Side-chain preferences of a nanobody against enoyl-CoA hydratase

The surface of enoyl-CoA hydratase covered by this nanobody is built mainly from helices and loops, with a small contribution from a strand. It presents phenylalanines, leucines, valines and prolines, interspersed with arginines and glutamates. All structures and effects on binding described here are computed, and none has been measured.

The target sequence is: MYGALADALSAAERDSTVRVVLLRAEGDMFSAGNDIGEFASIAMAGGKGNGERNVIRFLHALARATRPLVAAVQGRAVGIGTTMLLHCDFVLLADNAQLSTPFVNLALVPEAASSLLMPARLGHVRAFEMFALGDAVRAESALAWGLANRVVPLYQLGAEAQAIAARLARQPLGALTETKRLMRDAELLKQQMDAESACFARRLQSPEAHEAFRAFVDRRPPNFNAVAH

The starting nanobody is: EVQLLESGGGEVQPGGSLRLSCAASGFTVSDAALSWYRQAPGKQREWVSIIIFSYITIYAESVKGRFTISRDNAKNTLYLQMSSLRAEDTAVYYCARHRDIGDNDPDDDDEYWGQGTLVTVKP

Modelled complex:
């Protein structure tokens, strides 16, 4: 899935006829997990697989994208499903949308350059709350905080997203891409993603991550005071 | 209504392979943390494997390197590919949808279980 999304974004970037990219969070086609031919596993003690490589390729493609990216999100978006929205230029949420970044709850760290982009967009205290506590943010709060441009009823999400994409497609593409390039530092974002990925890999092997995963699957409270960092 | 339906269990010889399926309805498999558990006769249910954040897979030490968790979002189905099977792998296998990561509400019962599928590894 993420390998295919990376390829599609890269292909769209090379295709002069593509004016706007619509990313839809329908769950079954858009936010799917690892590539089928790649059975990478991350043991509780850590490790890197080809699935992680495809996620990194996808994140770099998002950072480099010059076309307007429109995202339409319904239901729950967790982890990368939320942090990828920080790379989208227009975000529509269904009224049932809930966004969360519970990386720290599993003793992990943020991804997708969200450690840079989330505070820049929300301010430090709201970004810290989302990362440190991992609570879901409802669509109305996401709109009020600047994570989204619109909240619409679920049944209108597709039509409203198409309408915005059509409006963007009629704008001067050269001016849009240069405006987006001026708004974003793609190399800084890539550097932040690489730093986050290195930290994420270390956290996966930490005693805290082991305790967090074990407590989660055992449906018990974690005890972080009893383990090394 | 959230439902999970396991299939693919059966008898297999030691060293053999088997693929379990868990058809999900009432939610999208990519939106939740999903696990396989197993329960051998006379033993407590034990965790086998989990997939979280759409792409992170973690395994119990006893199955690491032999079992692979995966999903097919188009079919809304979770899989457990089992290989190099041993007698100690004989159990009823369950798929489960976990509560949301970070949900600490003790009254929240968003955790769902399938009815299980029996795997028997013959001696």
């Amino acid at each position: 899935m993420y390998g295919a999304l990376a390829d599609a974004l890269s292909a769209a970037e090379r295709d002069s006829t593509v004016r706007v990219v619509l990313l839809r969070a329908e769950g079954d086609m858009f936010s799917a997990g690892n590539d089928i031919g790649e059975f990478a596993s991350i043991a509780m003690a850590g490790g890197k697989g080809n699935g992680e490589r495809n996620v990194i390729r996808f994140l770099h493609a998002l950072a480099r994208a010059t076309r307007p990216l429109v995202a339409a999100v319904q239901g729950r978006a967790v982890g990368i499903g939320t942090t990828m929205l920080l790379h989208c230029d227009f975000v529509l949420l269904a009224d049932n949308a809930q966004l969360s970044t519970p990386f720290v709850n599993l003793a992990l760290v943020p991804e997708a350059a969200s450690s840079l982009l989330m505070p820049a967009r929300l301010g430090h205290v709201r970004a810290f709350e989302m990362f440190a506590l991992g609570d879901a943010v409802r669509a109305e709060s996401a709109l009020a905080w600047g994570l989204a441009n619109r909240v619409v009823p679920l049944y209108q999400l597709g039509a409203e997203a198409q309408a915005i994409a059509a409006r963007l497609a009629r704008q001067p593409l050269g001016a849009l891409t240069e405006t987006k390039r001026l708004m974003r530092d793609a190399e800084l974002l890539k550097q932040q993603m690489d730093a986050e990925s290195a930290c994420f890999a270390r956290r996966l092997q930490s005693p805290e991550a082991h305790e967090a995963f074990r407590a989660f699957v055992d449906r018990r409270p974690p005890n972080f005071n009893a383990v090394a960092h | 209504e959230v439902q999970l339906l396991e299939s693919g269990g059966g008898e297999v010889q030691p060293g053999g392979s088997l693929r379990l399926s868990c058809a999900a309805s009432g939610f999208t498999v990519s939106d939740a943390a999903l696990s396989w558990y197993r329960q051998a006769p006379g033993k407590q249910r034990e965790w086998v494997s989990i997939i979280i954040f759409s792409y992170i897979t973690i395994y119990a030490e006893s199955v690491k390197g032999r079992f692979t968790i995966s999903r097919d979002n188009a079919k809304n189905t979770l899989y457990l590919q089992m290989s190099s099977l041993r007698a100690e792998d004989t159990a009823v296998y369950y798929c489960a949808r976990h509560r949301d990561i970070g949900d600490n509400d003790p009254d929240d019962d968003d955790e769902y279980w399938g009815q299980g599928t029996l795997v028997t590894v013959k001696p």

Residues are numbered sequentially along each chain, without an antibody numbering scheme. Each candidate is made from the best design so far and compared with it.

The first candidate, Y59R in CDR2, leaves predicted binding essentially unchanged. The pose shifts, but neither tyrosine nor arginine holds a steady contact with the target, which may explain the tolerance. The edit is not kept.

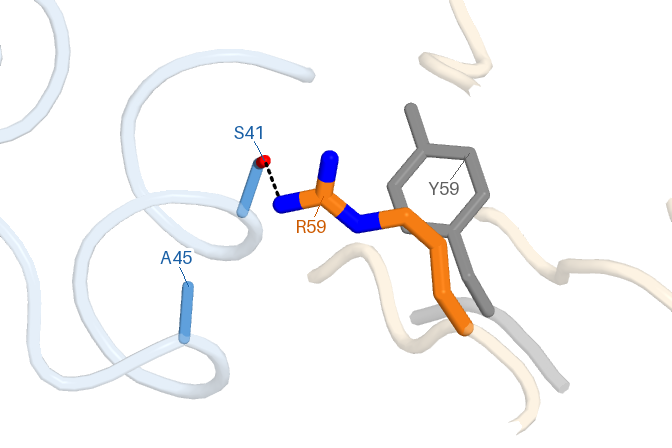
Y59R is shown with target S41 and A45, with the old side chain in gray, the new one in orange and target residues in blue. The close-ups each come from a single predicted structure, whose polar contacts are dashed; the discussion ignores those that don't recur across predictions.

P106Y, in CDR3, is expected to enhance affinity. The proline has no lasting contact, whereas the tyrosine, in a shifted pose, rests against target R220 and P221. Its broad ring plausibly reaches a loop that proline cannot, and the edit is carried forward.

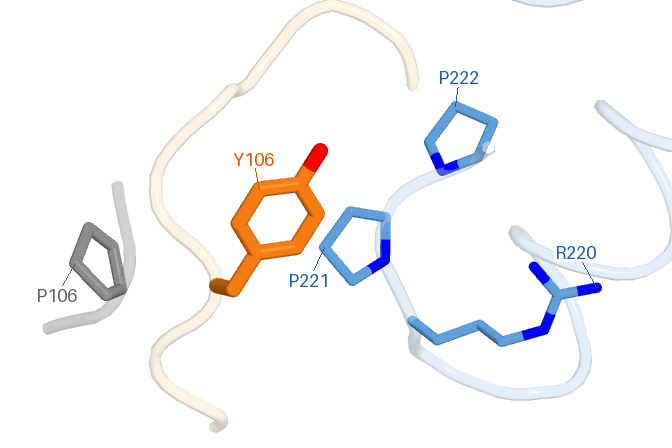
P106Y is shown with target R220, P221 and P222.

With D31E+Y55N, the modelled interface deteriorates. In CDR1, position 31 leaves target R76 and only grazes target N34. In CDR2, asparagine preserves neither the tyrosine's packing against target Y2, V55 and E111 nor its hydrogen bond to that glutamate. Losing the ring is a likely cause, but the pose is different and neither edit is tested alone. Both are discarded.

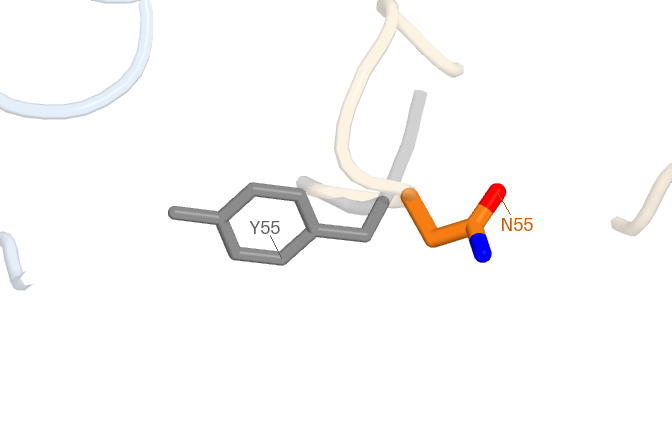
Y55N is shown with the old binder laid onto the new pose and no target residue close enough to draw.

G102Y, in CDR3, is expected to give a weaker binder. Glycine only brushes target P102, N105, G134 and D135, while tyrosine lies against target I36, V78, P102 and L106 in a different pose. The original arrangement may have no room for a ring, so the glycine stays.

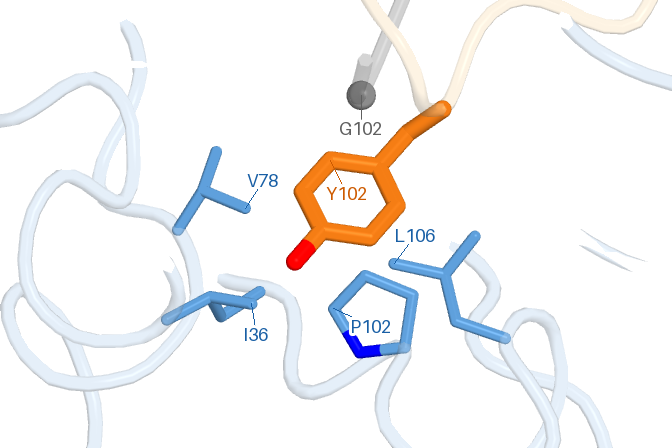
G102Y is shown with target I36, V78, P102 and L106, with the old binder laid onto the new pose.

A33S+I56Y reduces predicted binding. Position 33 in CDR1 touches target F216 as either residue. Position 56 in CDR2 leaves target F200 for N34, G37, E38 and S41, hydrogen bonding to E38. As the pose shifts, binder I52 and F53 find new partners, but F53 loses target V78 and P102, and binder D31 loses target R76. Trading hydrophobic contacts for more polar ones may be the cost, although the edits cannot be separated. Neither is kept.

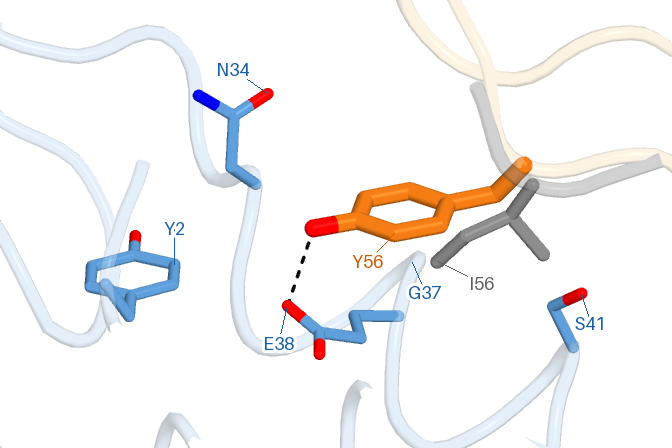
I56Y is shown with target Y2, N34, G37, E38 and S41, with the old binder laid onto the new pose.

E111Q, in the binder's CDR3, makes little difference to predicted affinity. Glutamine still lies against target R219 but cannot form the salt bridge, and packing lapses between binder D31 and target R76 and between binder Y55 and target E111. The charge pair appears to add little. The best design so far retains its glutamate.

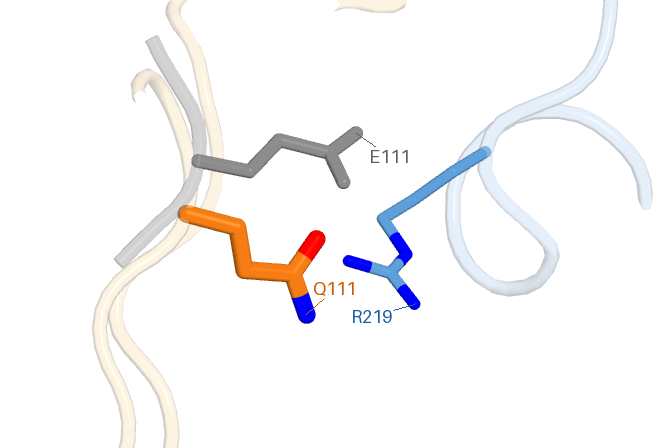
Binder edit E111Q is shown with target R219.

R97Y, also in CDR3, brings a predicted loss and is dropped. It removes a positive charge near target R76, which might seem helpful, but the tyrosine finds no stable partner and the nanobody binds in a different pose. The contacts alone do not explain the result.

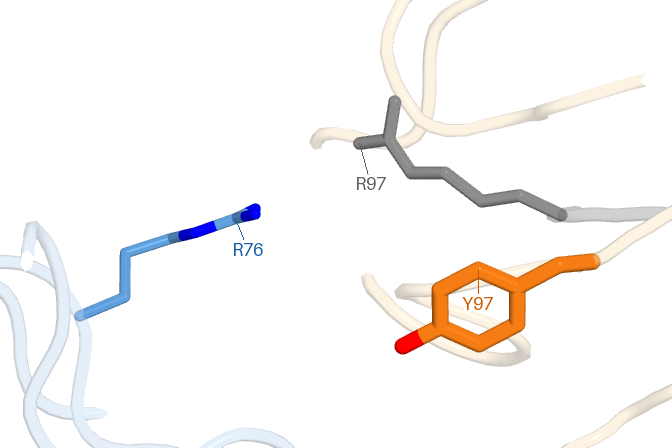
R97Y is shown with target R76.

Predicted binding holds level with I58Y in CDR2. Tyrosine keeps the isoleucine's contact with target F213, adds target H210 and hydrogen bonds to the backbone of target L204. The pose shifts, however, and binder D31 parts from target R76, perhaps offsetting these additions. Isoleucine remains.

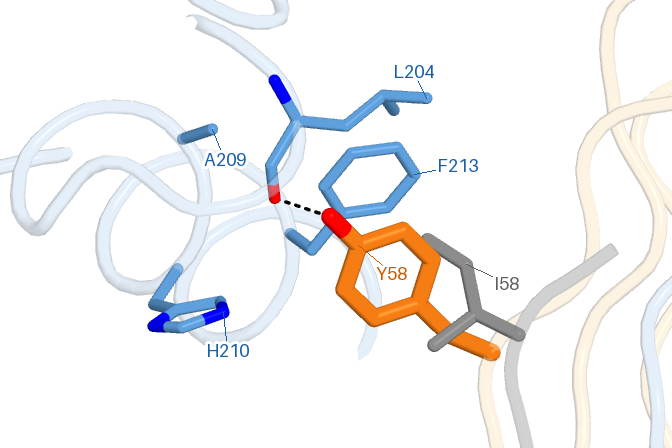
I58Y is shown with target L204, A209, H210 and F213.

With A32Y in CDR1, the modelled interface improves. Alanine makes no steady contact, but tyrosine settles against target R76, and aromatic rings generally pair well with arginine's flat, charged end. Elsewhere, binder I52 gains target F216 while binder D100 stops packing against R76. This becomes the best design so far.

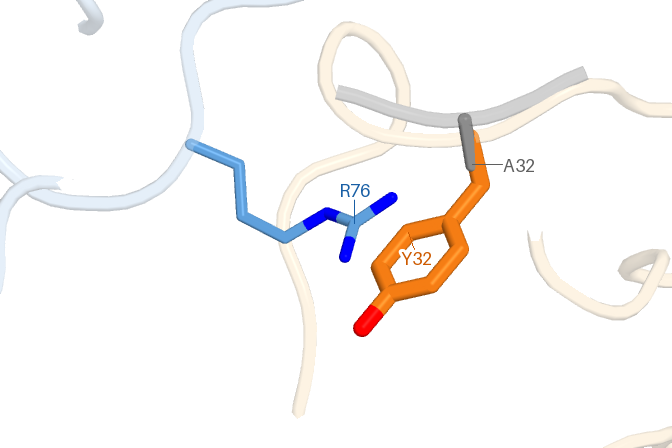
A32Y is shown with target R76.

F53L, in CDR2, yields a predicted gain and is kept. Leucine holds target P102, F103 and L106 while giving up V78 and L108. In the shifted pose, binder S54 hydrogen bonds to the backbone of target V78, and binder Y55 gains contact with target Y2. A smaller hydrophobic residue may let the whole loop seat better.

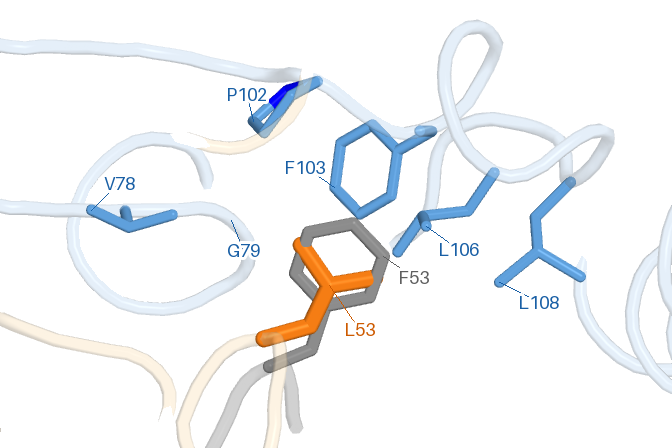
F53L is shown with target V78, G79, P102, F103, L106 and L108.

Y106R is expected to reduce affinity. The CDR3 tyrosine by now lies along target R219, R220 and P221 and hydrogen bonds to the R220 backbone. Arginine sustains none of this, plausibly because the loop is already positively charged. Tyrosine is retained.

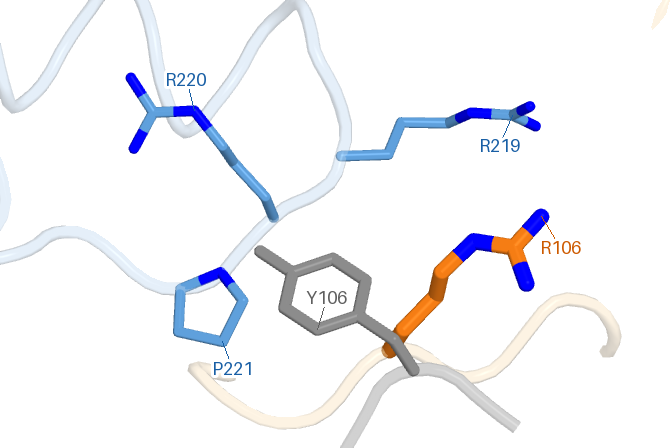
Y106R is shown with target R219, R220 and P221.

I56D causes a large predicted loss and is rejected. The isoleucine's contact with target F200 disappears, and in a different pose the aspartate sits near target E38. Lost hydrophobic packing and repulsion between the two acids probably both contribute.

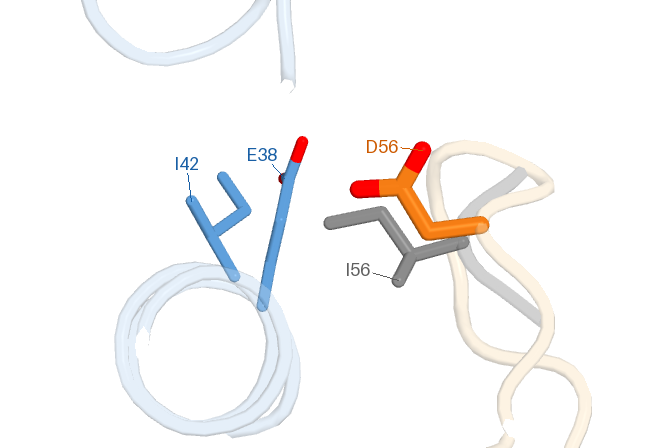
I56D is shown with target E38 and I42, with the old binder laid onto the new pose.

The candidate D31S+I50L is expected to be a stronger binder. Serine in CDR1 preserves the packing and backbone hydrogen bonding with target R76, and leucine in CDR2 meets target F216 and V217 just as isoleucine does. The unchanged contacts reveal neither the reason nor which edit matters. Both are carried forward.

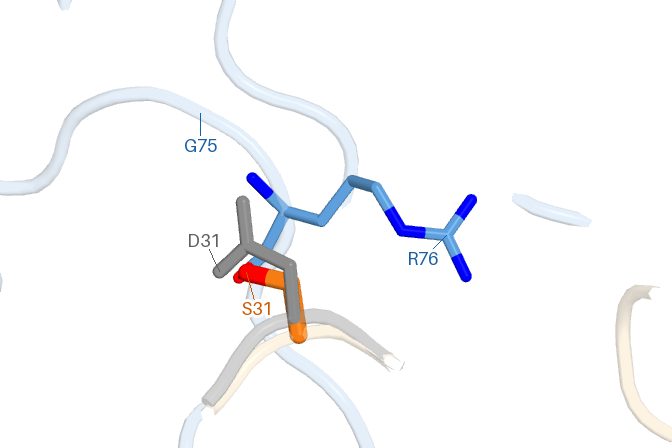
D31S is shown with target G75 and R76.

For S31R+Y32F, predicted binding is reduced. Both residues still lean on target R76, and the arginine hydrogen bonds to the target backbone at A25, Q74 and R76, but the bond from its own backbone is gone. The pose shifts, with binder S54 bonding to target Y2 and binder N104 leaving target P221. Either edit could be responsible, and neither is adopted.

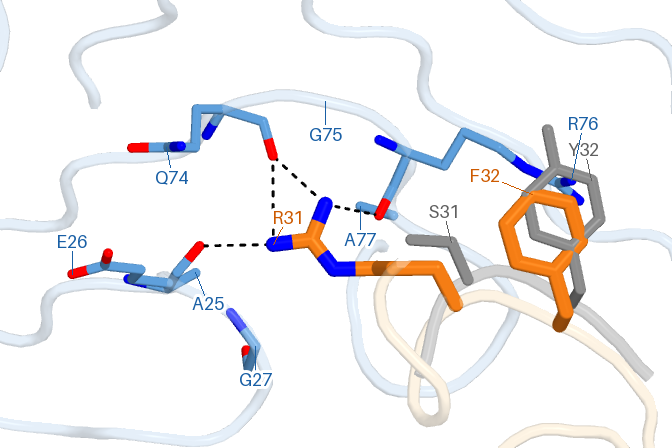
S31R+Y32F is shown with target A25 to G27 and Q74 to A77.

With I101M in CDR3, the modelled interface deteriorates sharply. Methionine keeps the isoleucine's contacts with target P102, L106 and F216 and adds N105, while binder N104 loses target P221. These modest changes hardly account for so large an effect, though the site may need a compact, branched shape. Isoleucine stays.

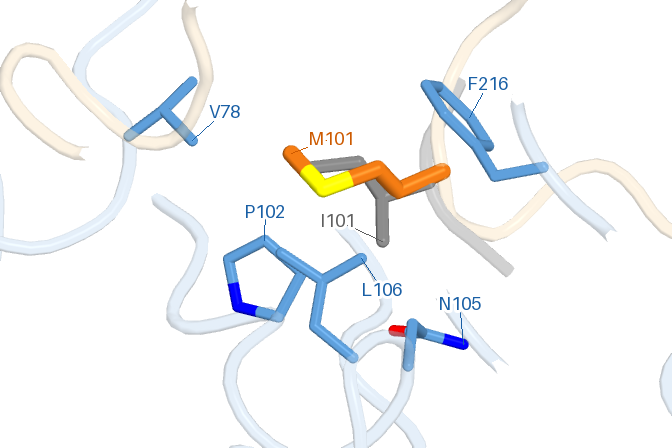
I101M is shown with target V78, P102, N105, L106 and F216.

T57Y+Y106F leaves expected affinity about the same. In CDR2, position 57 exchanges packing and a backbone hydrogen bond at target G37 for the same at F39, and also touches target S41. Binder Y55 reaches target F200 as the pose shifts. Phenylalanine at 106 still covers target R219, R220 and P221 without the hydrogen bond. The ring may therefore be what counts there, although opposing effects could cancel. The pair is not kept.

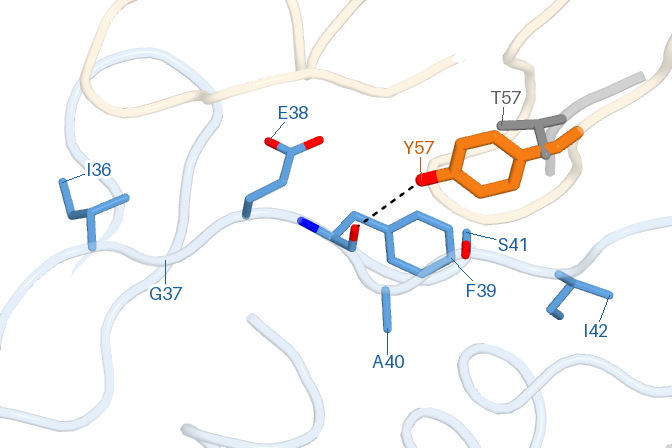
T57Y is shown with target residues I36 to I42.

I101Y is expected to reduce affinity greatly and is set aside. Tyrosine retains target P102, L106 and F216 and adds V78, but the pose shifts and binder N104 again loses target P221. As with methionine, a larger side chain seems to fit poorly despite touching more of the target.

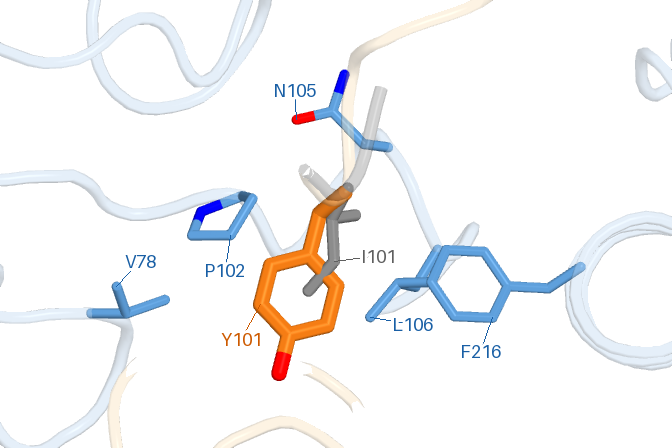
I101Y is shown with target V78, P102, N105, L106 and F216.

The best design overall carries D31S+A32Y+I50L+F53L+P106Y. Its interface is modelled with confidence, and its predicted binding is far better than that of the starting nanobody.

Its sequence is: EVQLLESGGGEVQPGGSLRLSCAASGFTVSSYALSWYRQAPGKQREWVSLIILSYITIYAESVKGRFTISRDNAKNTLYLQMSSLRAEDTAVYYCARHRDIGDNDYDDDDEYWGQGTLVTVKP

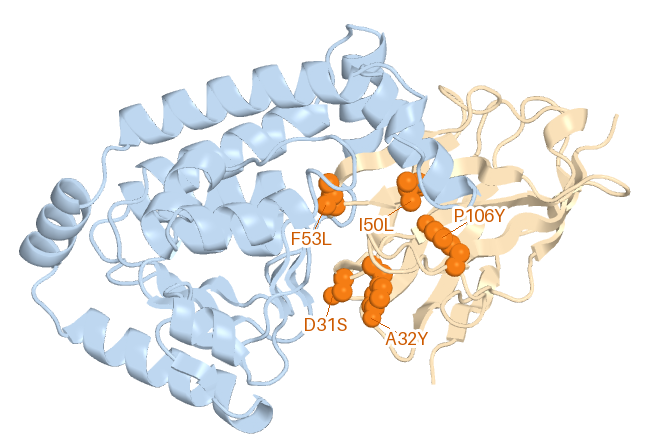
The whole final complex is shown with the target in pale blue, the binder in pale orange and the side chains that differ from the start as orange spheres.

Against this target, the predictions favor a hydrophobic center of medium-sized aliphatic side chains. Binder L50, I52, L53 and I101 together cover target P102, F103, L106, F216 and V217, while binder I56 meets target F200. Aromatic residues suit the arginines, with binder Y32 against target R76 and binder Y106 along target R219 to P221. The favored design also keeps a small residue at binder position 31, whose backbone bonds to target R76, and a tyrosine at 55 that bonds to target E111, though the evidence for both comes from paired edits. Binder positions 58, 59 and 111 tolerate the replacements tried.

The predictions argue against larger side chains at binder positions 101 and 102, an acid at 56, arginine at 106 and tyrosine in place of R97. Throughout, modelled affinity appears to depend more on how a side chain fits than on how much of the target it touches.